The target was a LexA family protein from an unclassified Clostridium, and the chain shown may be a single domain of it. LexA proteins are best known as repressors that control the bacterial response to DNA damage. The binder was a 91-residue minibinder. Everything said here about structure and binding was computed, and nothing was measured at the bench.

Target sequence: MARNFKQSFFLRIKGETMINKSINDGDYVVINKQDCANIGDIVAVDIEGDATLKTYKTMGGKILLMPENDDYEPIMLEEEQFSIIGVAVGIIKEN
Starting binder sequence: EYYFDAKIENKDGKYSVIPLSDKIKLSKRPVEINGKKYELNILDIGDKEKAIITEIVDKNGKVLFIEIPAPKDELDEAIKFLIKIVEKLLQ

Computed backbone of the complex, before any changes:
Amino acid sequence: MARNFKQSFFLRIKGETMINKSINDGDYVVINKQDCANIGDIVAVDIEGDATLKTYKTMGGKILLMPENDDYEPIMLEEEQFSIIGVAVGIIKEN
Amino acid sequence: EYYFDAKIENKDGKYSVIPLSDKIKLSKRPVEINGKKYELNILDIGDKEKAIITEIVDKNGKVLFIEIPAPKDELDEAIKFLIKIVEKLLQ
């Protein structure tokens, strides 16, 4: 899906769950608001009211939400257990 | 994909985008946004994928780097999207 700036917002990153993708604490990620994702997309997801970034994958017919940090564990979920807020389409880094 | 196989070097306040592999080709494209000139670093990561990296100074004087993917046949749309990001950061 083509990204649309009117459907996009900036999400400030707190923590270190995505450091292997060079998304660090304090960066902003540009999120295109959408309710679906492709395998390999970095997604902003809502899990029980908590928003987080994960890499979207599937395994065995279930959704696998992957952190990009070896110190964190993947989360395996059914579709009903989370909501996709949008897909990351850019990074804004303070240097 | 968002991961740009490049690093950003800062030497004495001057920033350079350095590809991490000799298979990644870097080109530069000038653009003008709100009367100010910017230089886009366009990374050719493969036959069908590019990425755009540019530096701006925001309204508070803070230096920011913006990195976005530019899929094949969508470079012009990616540049337009980047311009919108820059405009928002400058307002």
């Amino acid at each position: 899906m083509a990204r649309n700036f009117k459907q996009s917002f900036f999400l400030r990153i707190k923590g270190e769950t995505m450091i292997n993708k060079s998304i660090n604490d304090g960066d902003y990620v540009v999120i295109n608001k959408q309710d679906c994702a492709n395998i390999g997309d970095i997604v902003a997801v809502d899990i029980e009211g908590d928003a987080t970034l994960k890499t979207y994958k599937t395994m065995g017919g279930k959704i696998l939400l992957m952190p990009e940090n070896d110190d964190y564990e993947p989360i395996m979920l059914e579709e009903e257990q989370f909501s996709i807020i949008g897909v990351a389409v850019g990074i804004i880094k303070e240097n | 994909e968002y991961y740009f196989d490049a690093k950003i070097e800062n030497k004495d306040g001057k920033y350079s985008v350095i590809p991490l592999s000799d298979k990644i080709k870097l080109s530069k494209r000038p653009v003008e946004i709100n009367g100010k000139k910017y230089e886009l670093n366009i990374l050719d990561i493969g036959d069908k994928e590019k990425a755009i990296i540019t530096e701006i100074v925001d309204k508070n004087g803070k230096v920011l780097f913006i990195e976005i993917p530019a899929p094949k046949d969508e470079l012009d749309e990616a540049i337009k999207f980047l311009i919108k990001i820059v405009e928002k950061l400058l307002q």

The site on the target had two parts. One was an exposed strand running from V89 to N95, oily at first (V89, I91, I92) and charged towards its end (K93, E94). The other was a greasy patch made by F5, F10 and V30, with R3, N4 and S8 around it and N20, K21 and S22 nearby. The starting binder laid its own strand, residues 62 to 69, alongside the target strand, pairing backbone to backbone through V63, F65 and E67. Its helix set F81, K84, I85, K88 and L89 over the greasy patch, and its first few residues formed a loop at the site's edge.

Each variant below was built on the best design so far, called the reference. A variant became the new reference only if it was predicted to be better; otherwise its substitutions were dropped.

The first variant carried Y2D and Y3F, both in the binder's N-terminal loop. Y2 had rested on the target's I42, A88 and V89, with a side-chain hydrogen bond to the backbone of A88, while Y3 only grazed K21. The pair was predicted to be advantageous, and both substitutions were carried forward. F3 now lay against the target's I91 and K93, and D2 sat loosely near S22 and K93. A likely reason is that phenylalanine, lacking tyrosine's polar hydroxyl, suited the oily surface of I91, though the two changes were not tested apart.

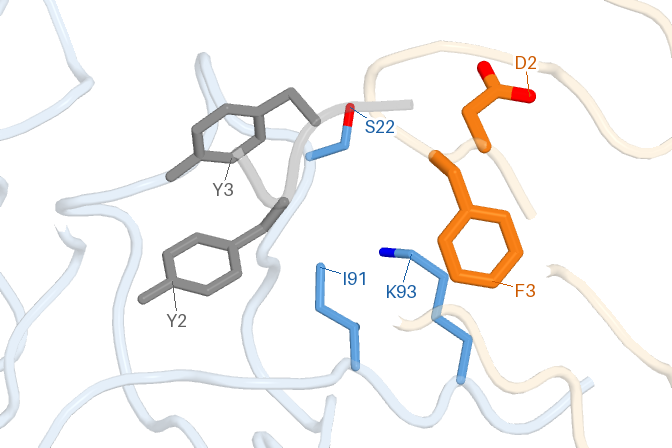
Y2D and Y3F near the target's S22, I91 and K93, with old side chains gray, new ones orange and target residues blue. In every panel, a dashed line is a polar contact in that particular model; the text follows the consensus of the predictions, so the two can differ.

Next came L64W and F65W, neighbors on the binder's pairing strand. L64 had covered the target's I92 and E94; F65 had touched N95 and paired through its backbone with K93. The double variant was a poorer predicted binder, so the reference stood. W64 kept its old contacts and added Y28, and W65 kept the backbone pairing but lost N95. The helix residue L89 also lost F10 and I92, perhaps because the extra bulk did not fit.

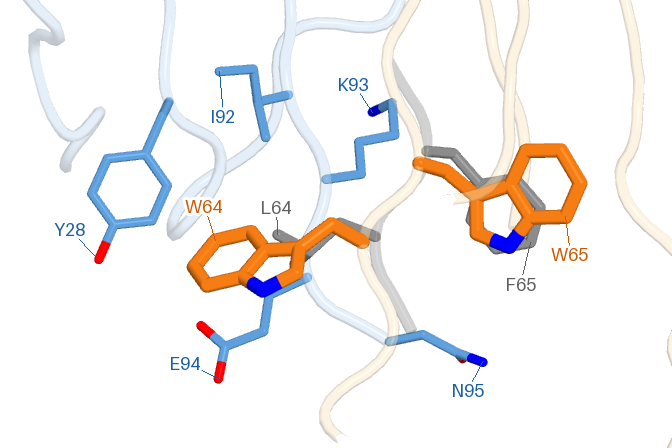
L64W and F65W beside the target's Y28, I92, K93, E94 and N95.

The following variant joined D2E in the loop to A78D on the helix. D2 had only light contact with the target's S22 and K93, and A78 had little more with R3. Together they were predicted to be strongly damaging, and neither was kept. This is puzzling from the contacts alone: E2 stayed where D2 had been, while D78 formed a salt bridge with the target's R3 and touched F5. A new salt bridge, evidently, did not guarantee a better prediction.

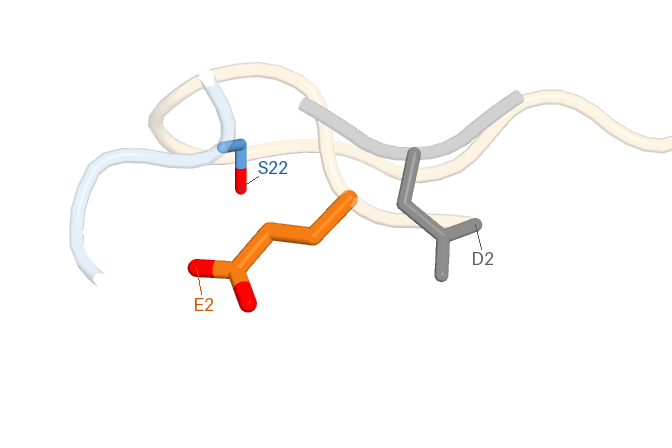
D2E near the target's S22.

I66H and L89I were then tried together. I66, on the strand, had covered the target's I92; L89, on the helix, had bridged F10 and I92. The modelled interface deteriorated badly, to the point that the binder could no longer be placed with confidence, and the reference was unchanged. No new contacts can therefore be trusted. Histidine is more polar than isoleucine, which may have suited this oily spot poorly, but L89I could also have contributed.

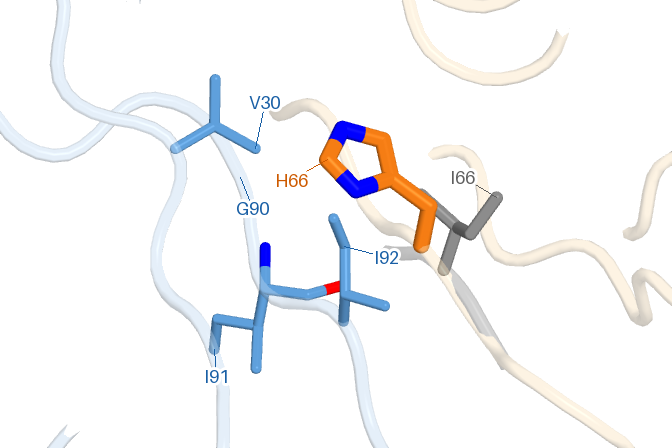
I66H, laid onto the earlier design's pose, with the target's V30, G90, I91 and I92.

A70P and A78T came next, at the end of the strand and on the helix. Both alanines had sat at the fringe, each just within reach of the target's R3. This variant was computed to be highly unfavorable and was set aside. P70 and T78 still made the same slight contacts with R3, so the contacts do not explain the loss.

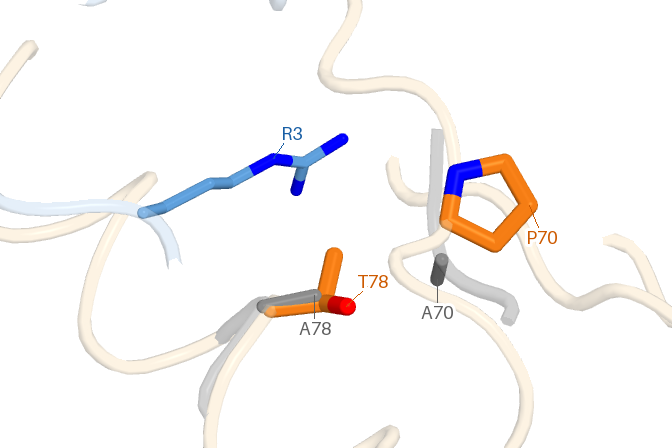
A70P and A78T near the target's R3.

Another variant combined E1W in the loop with L64E on the strand. E1 had hovered near the target's K93 and E94, while L64 had covered I92 and E94. It was a much poorer predicted binder, and the reference stayed in place. W1 swung onto the target's I42 and G90, but E64 kept only a faint touch on K93 and E94. One plausible cost was the exchange of an oily side chain for a charged one, the new one lying close to the target's own negative E94.

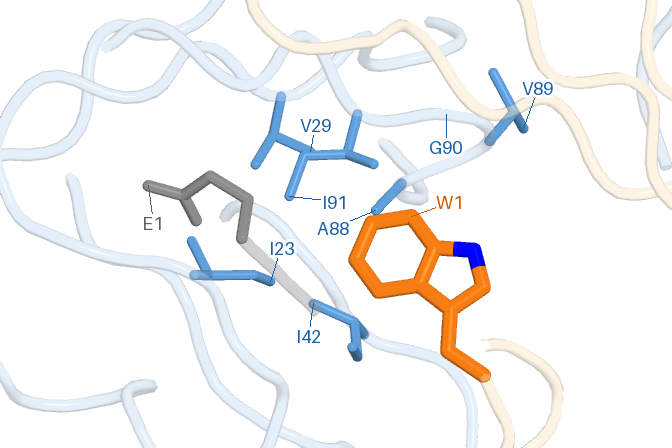
E1W among the target's I23, V29, I42, A88, V89, G90 and I91.

Y15M and I85V followed. Y15 had touched the target's N95 and hydrogen-bonded to it; I85, on the helix, had lain against F5 and V30. The pair was predicted to be tolerated, with binding about level, so the reference was not replaced. M15 lost steady contact with the target, while V85 rested on F5 and F10. Valine is smaller than isoleucine but just as oily, which may be why the patch accepted it.

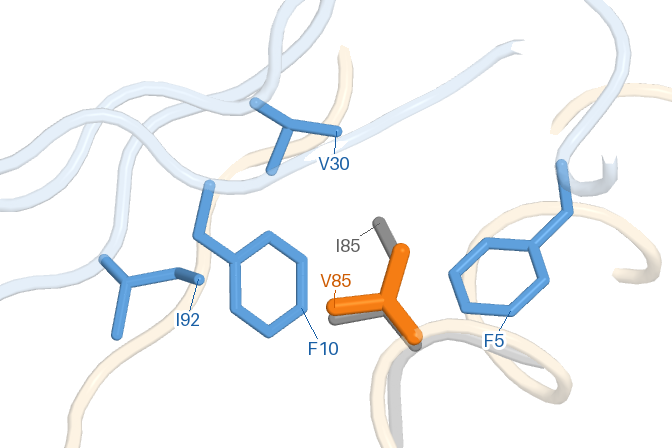
I85V against the target's F5, F10, V30 and I92.

The next pair was F3I in the loop and K84R on the helix. F3 had lain on the target's I91 and K93, and K84 on F5. Binding was predicted to diminish sharply, and both substitutions were dropped. I3 made no steady contact with the target, although R84 held on to F5; the binder's K62 also lost its salt bridge with E94. Isoleucine is oily too, but it lacks the broad aromatic ring, which may matter here.

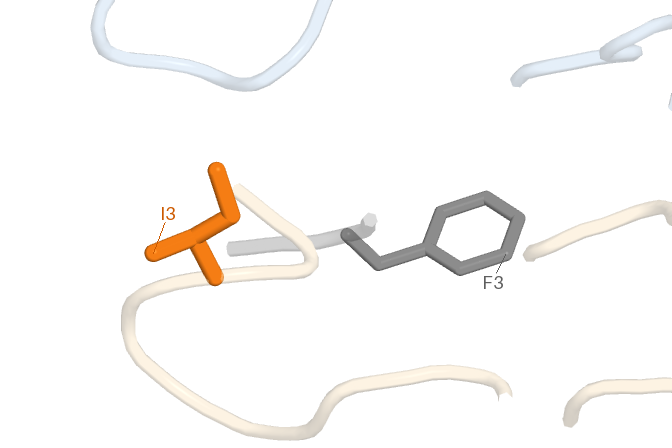
F3I in the binder's loop, with no target residue close enough to be drawn.

L64E returned, this time with F65A. As before, L64 had covered the target's I92 and E94, and F65 had touched N95 while pairing with K93. The modelled interface again became much worse, and the reference held. E64 still reached I92, and A65 kept the backbone pairing but not the contact with N95. L89 lost F10 and I92 as well. Swapping two large oily side chains for a charged one and a tiny one probably left the strand with too little grip.

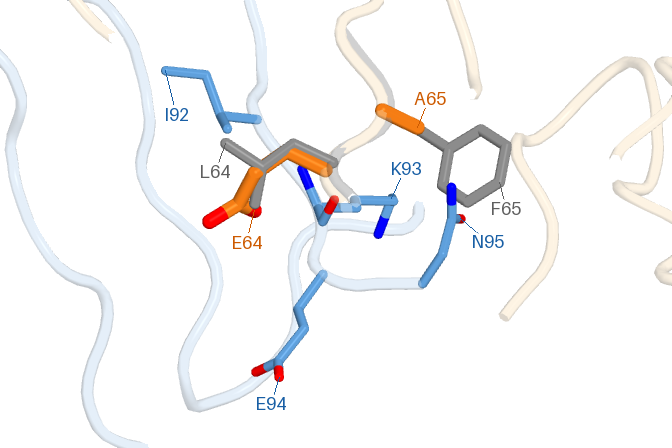
L64E and F65A beside the target's I92, K93, E94 and N95.

Y15N was paired with I66Y. Y15 had held the target's N95 and I66 had covered I92. The variant was predicted to be severely damaging and went no further. N15 barely kept N95, yet Y66 spread over V30, G90, I91 and I92, more of the target than isoleucine had met. More contact did not mean a better prediction; tyrosine's greater size and its polar hydroxyl may have fitted poorly.

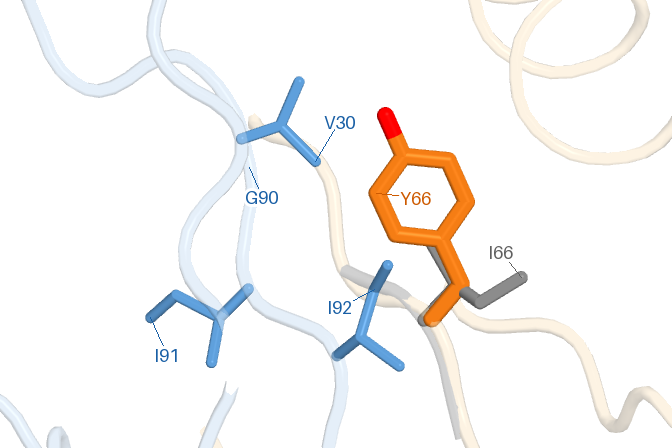
I66Y over the target's V30, G90, I91 and I92.

In the next variant, F65R changed the strand and K88F the helix. F65 had touched the target's N95 and paired with K93; K88 had lain along F5 and F10. The combination was computed to be unfavorable, though less drastically than many, and the reference remained. F88 kept both of its phenylalanine neighbors. R65 kept the backbone pairing but set its positive charge close to that of the target's K93, a likely source of repulsion.

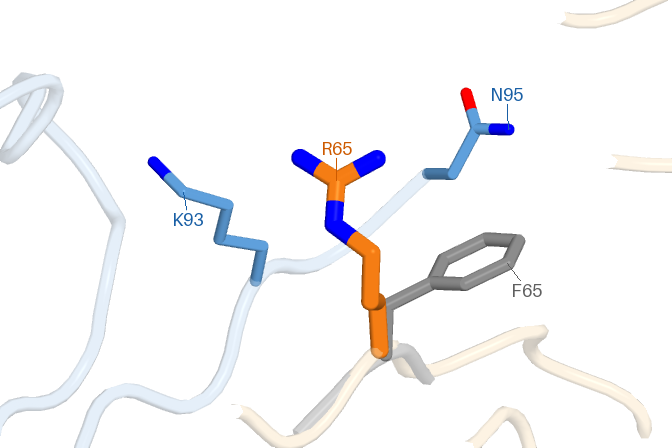
F65R near the target's K93 and N95.

E1D and F3E altered the loop alone. E1 had come near the target's K93 and E94, and F3 had lain on I91 and K93. This was a poorer predicted binder, and neither substitution was retained. D1 lost steady contact and E3 merely brushed N20, while the binder's F4 and I85 picked up S22 and I92. Those gains apparently did not repay the loss of an aromatic side chain from the oily I91.

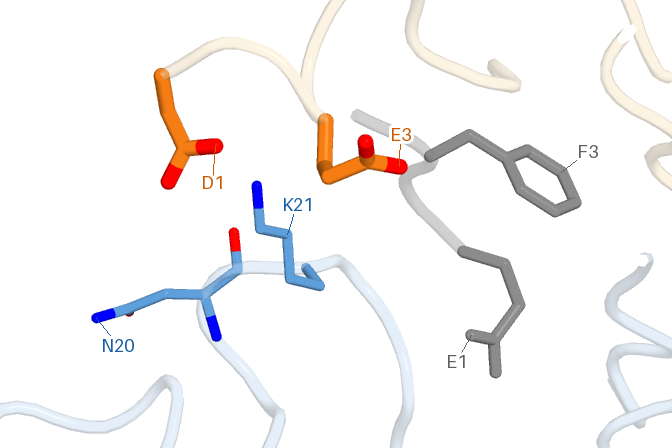
E1D and F3E near the target's N20 and K21.

F3A was next joined to P69A, at the end of the pairing strand. F3 had covered the target's I91 and K93; P69 had touched V89, its backbone hydrogen-bonding to R3. The outcome was a large predicted loss, and the reference was kept. A3 scarcely reached K93. A69 kept the bond to R3 and added backbone pairing with V89, but on the helix F81 lost R3, and K84 and I85 lost F5. Alanine is probably too small to replace phenylalanine at position 3.

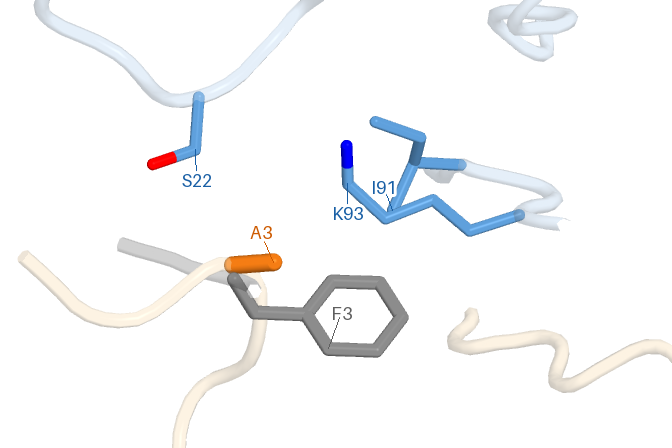
F3A near the target's S22, I91 and K93.

E74R and F81D were then combined. E74 had been at the margin, near the target's M1, whereas F81 sat in the thick of the interface, against R3, F5, S8, V30 and V89. The variant was predicted to be highly damaging and was discarded. R74 stayed marginal, and D81 kept only F5. A charged side chain had replaced a large aromatic one on a greasy surface, which is the probable reason.

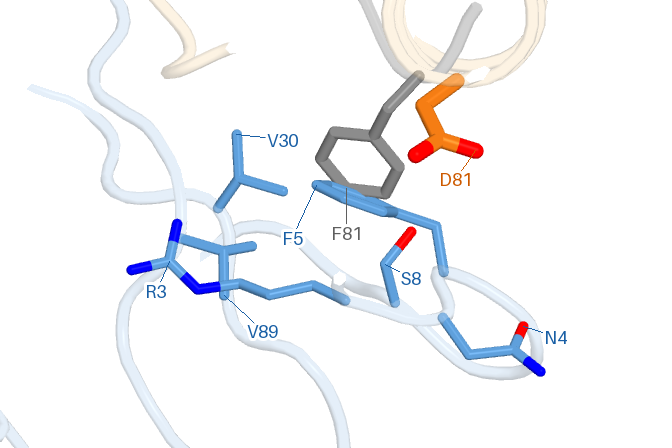
F81D among the target's R3, N4, F5, S8, V30 and V89.

F3I came back with a different partner, K84L. F3 had its usual place on the target's I91 and K93, and K84 lay on F5. Predicted binding dropped steeply once more, leaving the reference as it was. I3 again found no steady contact, while L84 stayed on F5. With the aromatic ring missing both times, position 3 is the natural suspect, although F3I was never tested alone.

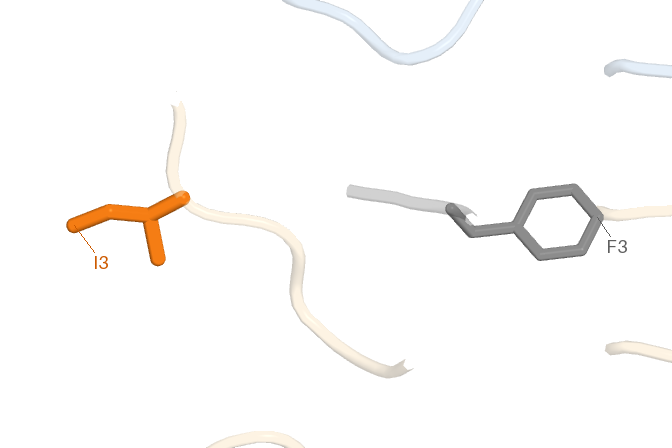
F3I in the binder's loop, with no target residue close enough to be drawn.

P69L and K84E were introduced together. P69 had touched the target's V89 and hydrogen-bonded through its backbone to R3; K84 had lain on F5. This variant was predicted to boost binding, and both substitutions passed into the new reference. L69 kept the bond to R3 and gained backbone pairing with V89, E84 stayed on F5, and the binder's E74 formed a salt bridge with R3. That opposite-charge pair may have helped. The pairing with V89 is not a full explanation, since A69 had it too in a variant that fared badly.

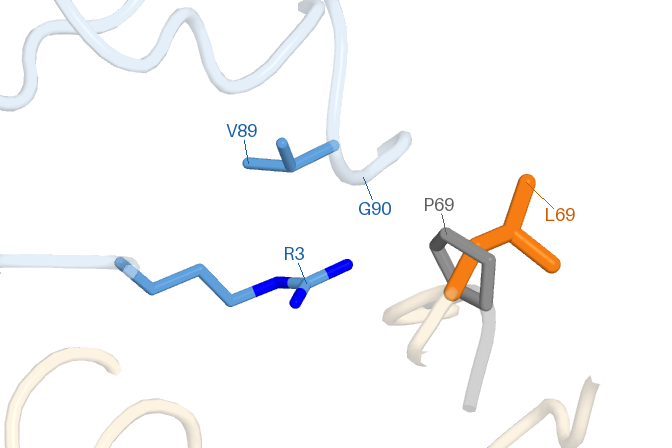
P69L beside the target's R3, V89 and G90.

On this new reference, V63L and F81Y were tried. V63 had touched the target's N95 and paired with it through the backbone; F81 now reached N4 as well as R3, F5, S8, V30 and V89. The pair was computed to be strongly unfavorable, and neither was adopted. L63 kept all that V63 had done. Y81 gained a hydrogen bond to S8 but lost R3, N4 and V89, so the added hydroxyl may have been unwelcome in such an oily spot.

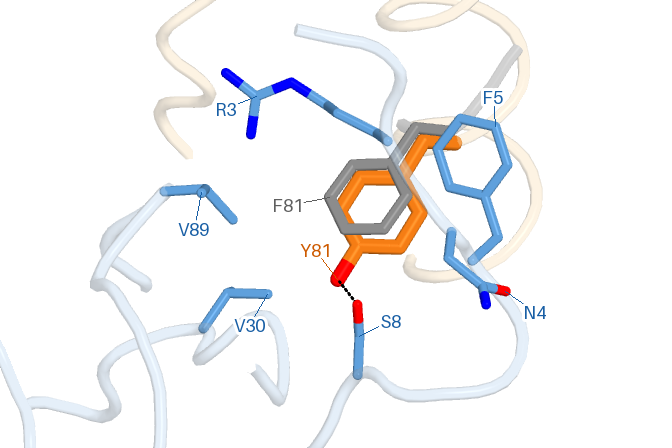
F81Y among the target's R3, N4, F5, S8, V30 and V89.

D2E was tested again, now with L69R. D2 had been hydrogen-bonded through its backbone to the target's K93, and L69 through its backbone to both R3 and V89. The modelled interface deteriorated markedly, and the reference survived. E2 lost the bond to K93; R69 kept V89 but lost R3, and F81 let go of R3 and N4. Placing a positive arginine near the target's positive R3 was probably unhelpful.

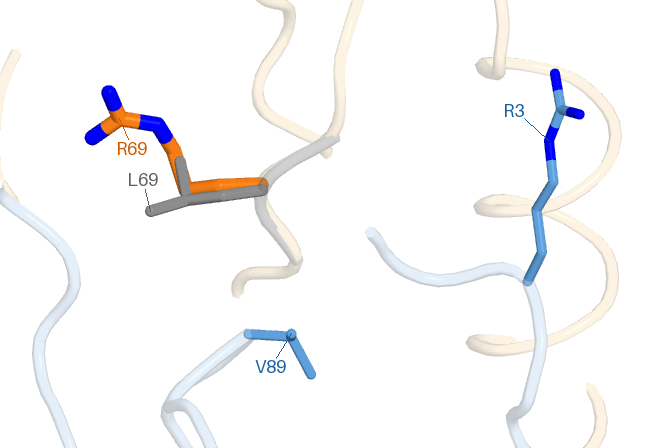
L69R near the target's R3 and V89.

The last variant placed two lysines on the helix, F81K and L89K. F81 had covered the target's R3, N4, F5, S8, V30 and V89, and L89 had lain on F10. It was a far poorer predicted binder, so the reference was not replaced. K81 kept F5 and hydrogen-bonded to S8, and K89 moved to I92, but F3 lost I91 and D2 lost its bond to K93. Two positive charges in place of oily side chains probably weakened the grip on the patch.

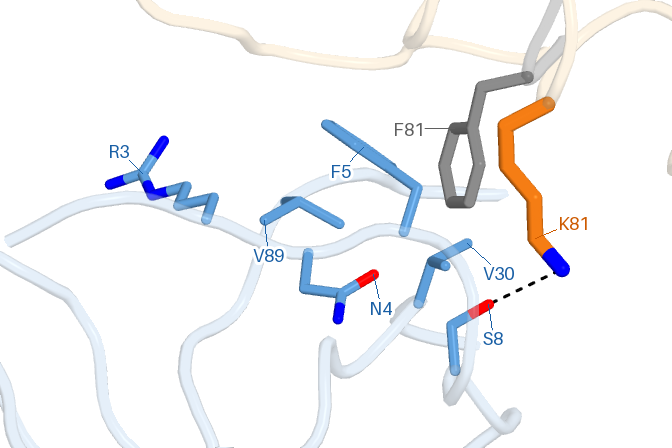
F81K among the target's R3, N4, F5, S8, V30 and V89.

The best design overall was therefore the starting binder with Y2D, Y3F, P69L and K84E. It was predicted to bind far better than the start, with a confidently modelled interface.

Final binder sequence: EDFFDAKIENKDGKYSVIPLSDKIKLSKRPVEINGKKYELNILDIGDKEKAIITEIVDKNGKVLFIEILAPKDELDEAIKFLIEIVEKLLQ

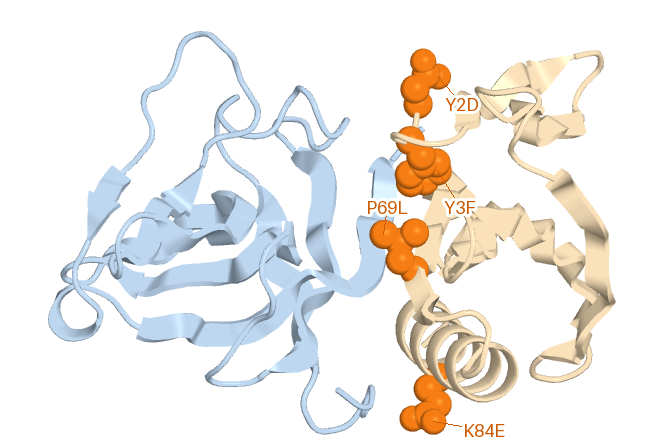
The whole final complex, with the target pale blue, the binder pale orange and the changed side chains as orange spheres.

Taken together, the predictions favor a binder that pairs its own strand with the target's V89 to N95 and covers the greasy patch with a helix. Position 81 looks the most demanding: it calls for phenylalanine against F5, V30 and V89, and aspartate, tyrosine and lysine all appeared in heavily losing variants. Position 3 also seems to want phenylalanine, on I91 and K93, since isoleucine, alanine and glutamate each came with a loss. On the strand, leucine at 64, phenylalanine at 65 and isoleucine at 66 are the safest choices. Both larger and more polar replacements were tried there, and none came with a gain. Position 85 appears to need only a medium-sized oily side chain, as valine was tolerated.

Charge is best kept to the rim, where K62 can meet the target's E94 and E74 can meet R3. Charged side chains over the oily patch, or positive ones beside K93 and R3, are best avoided. Leucine at 69 and glutamate at 84 arrived together, so their separate worth is unknown, as is that of aspartate at 2, which arrived with F3. Nearly every variant changed two positions at once, so these lessons are strongest where several replacements at one position failed with different partners.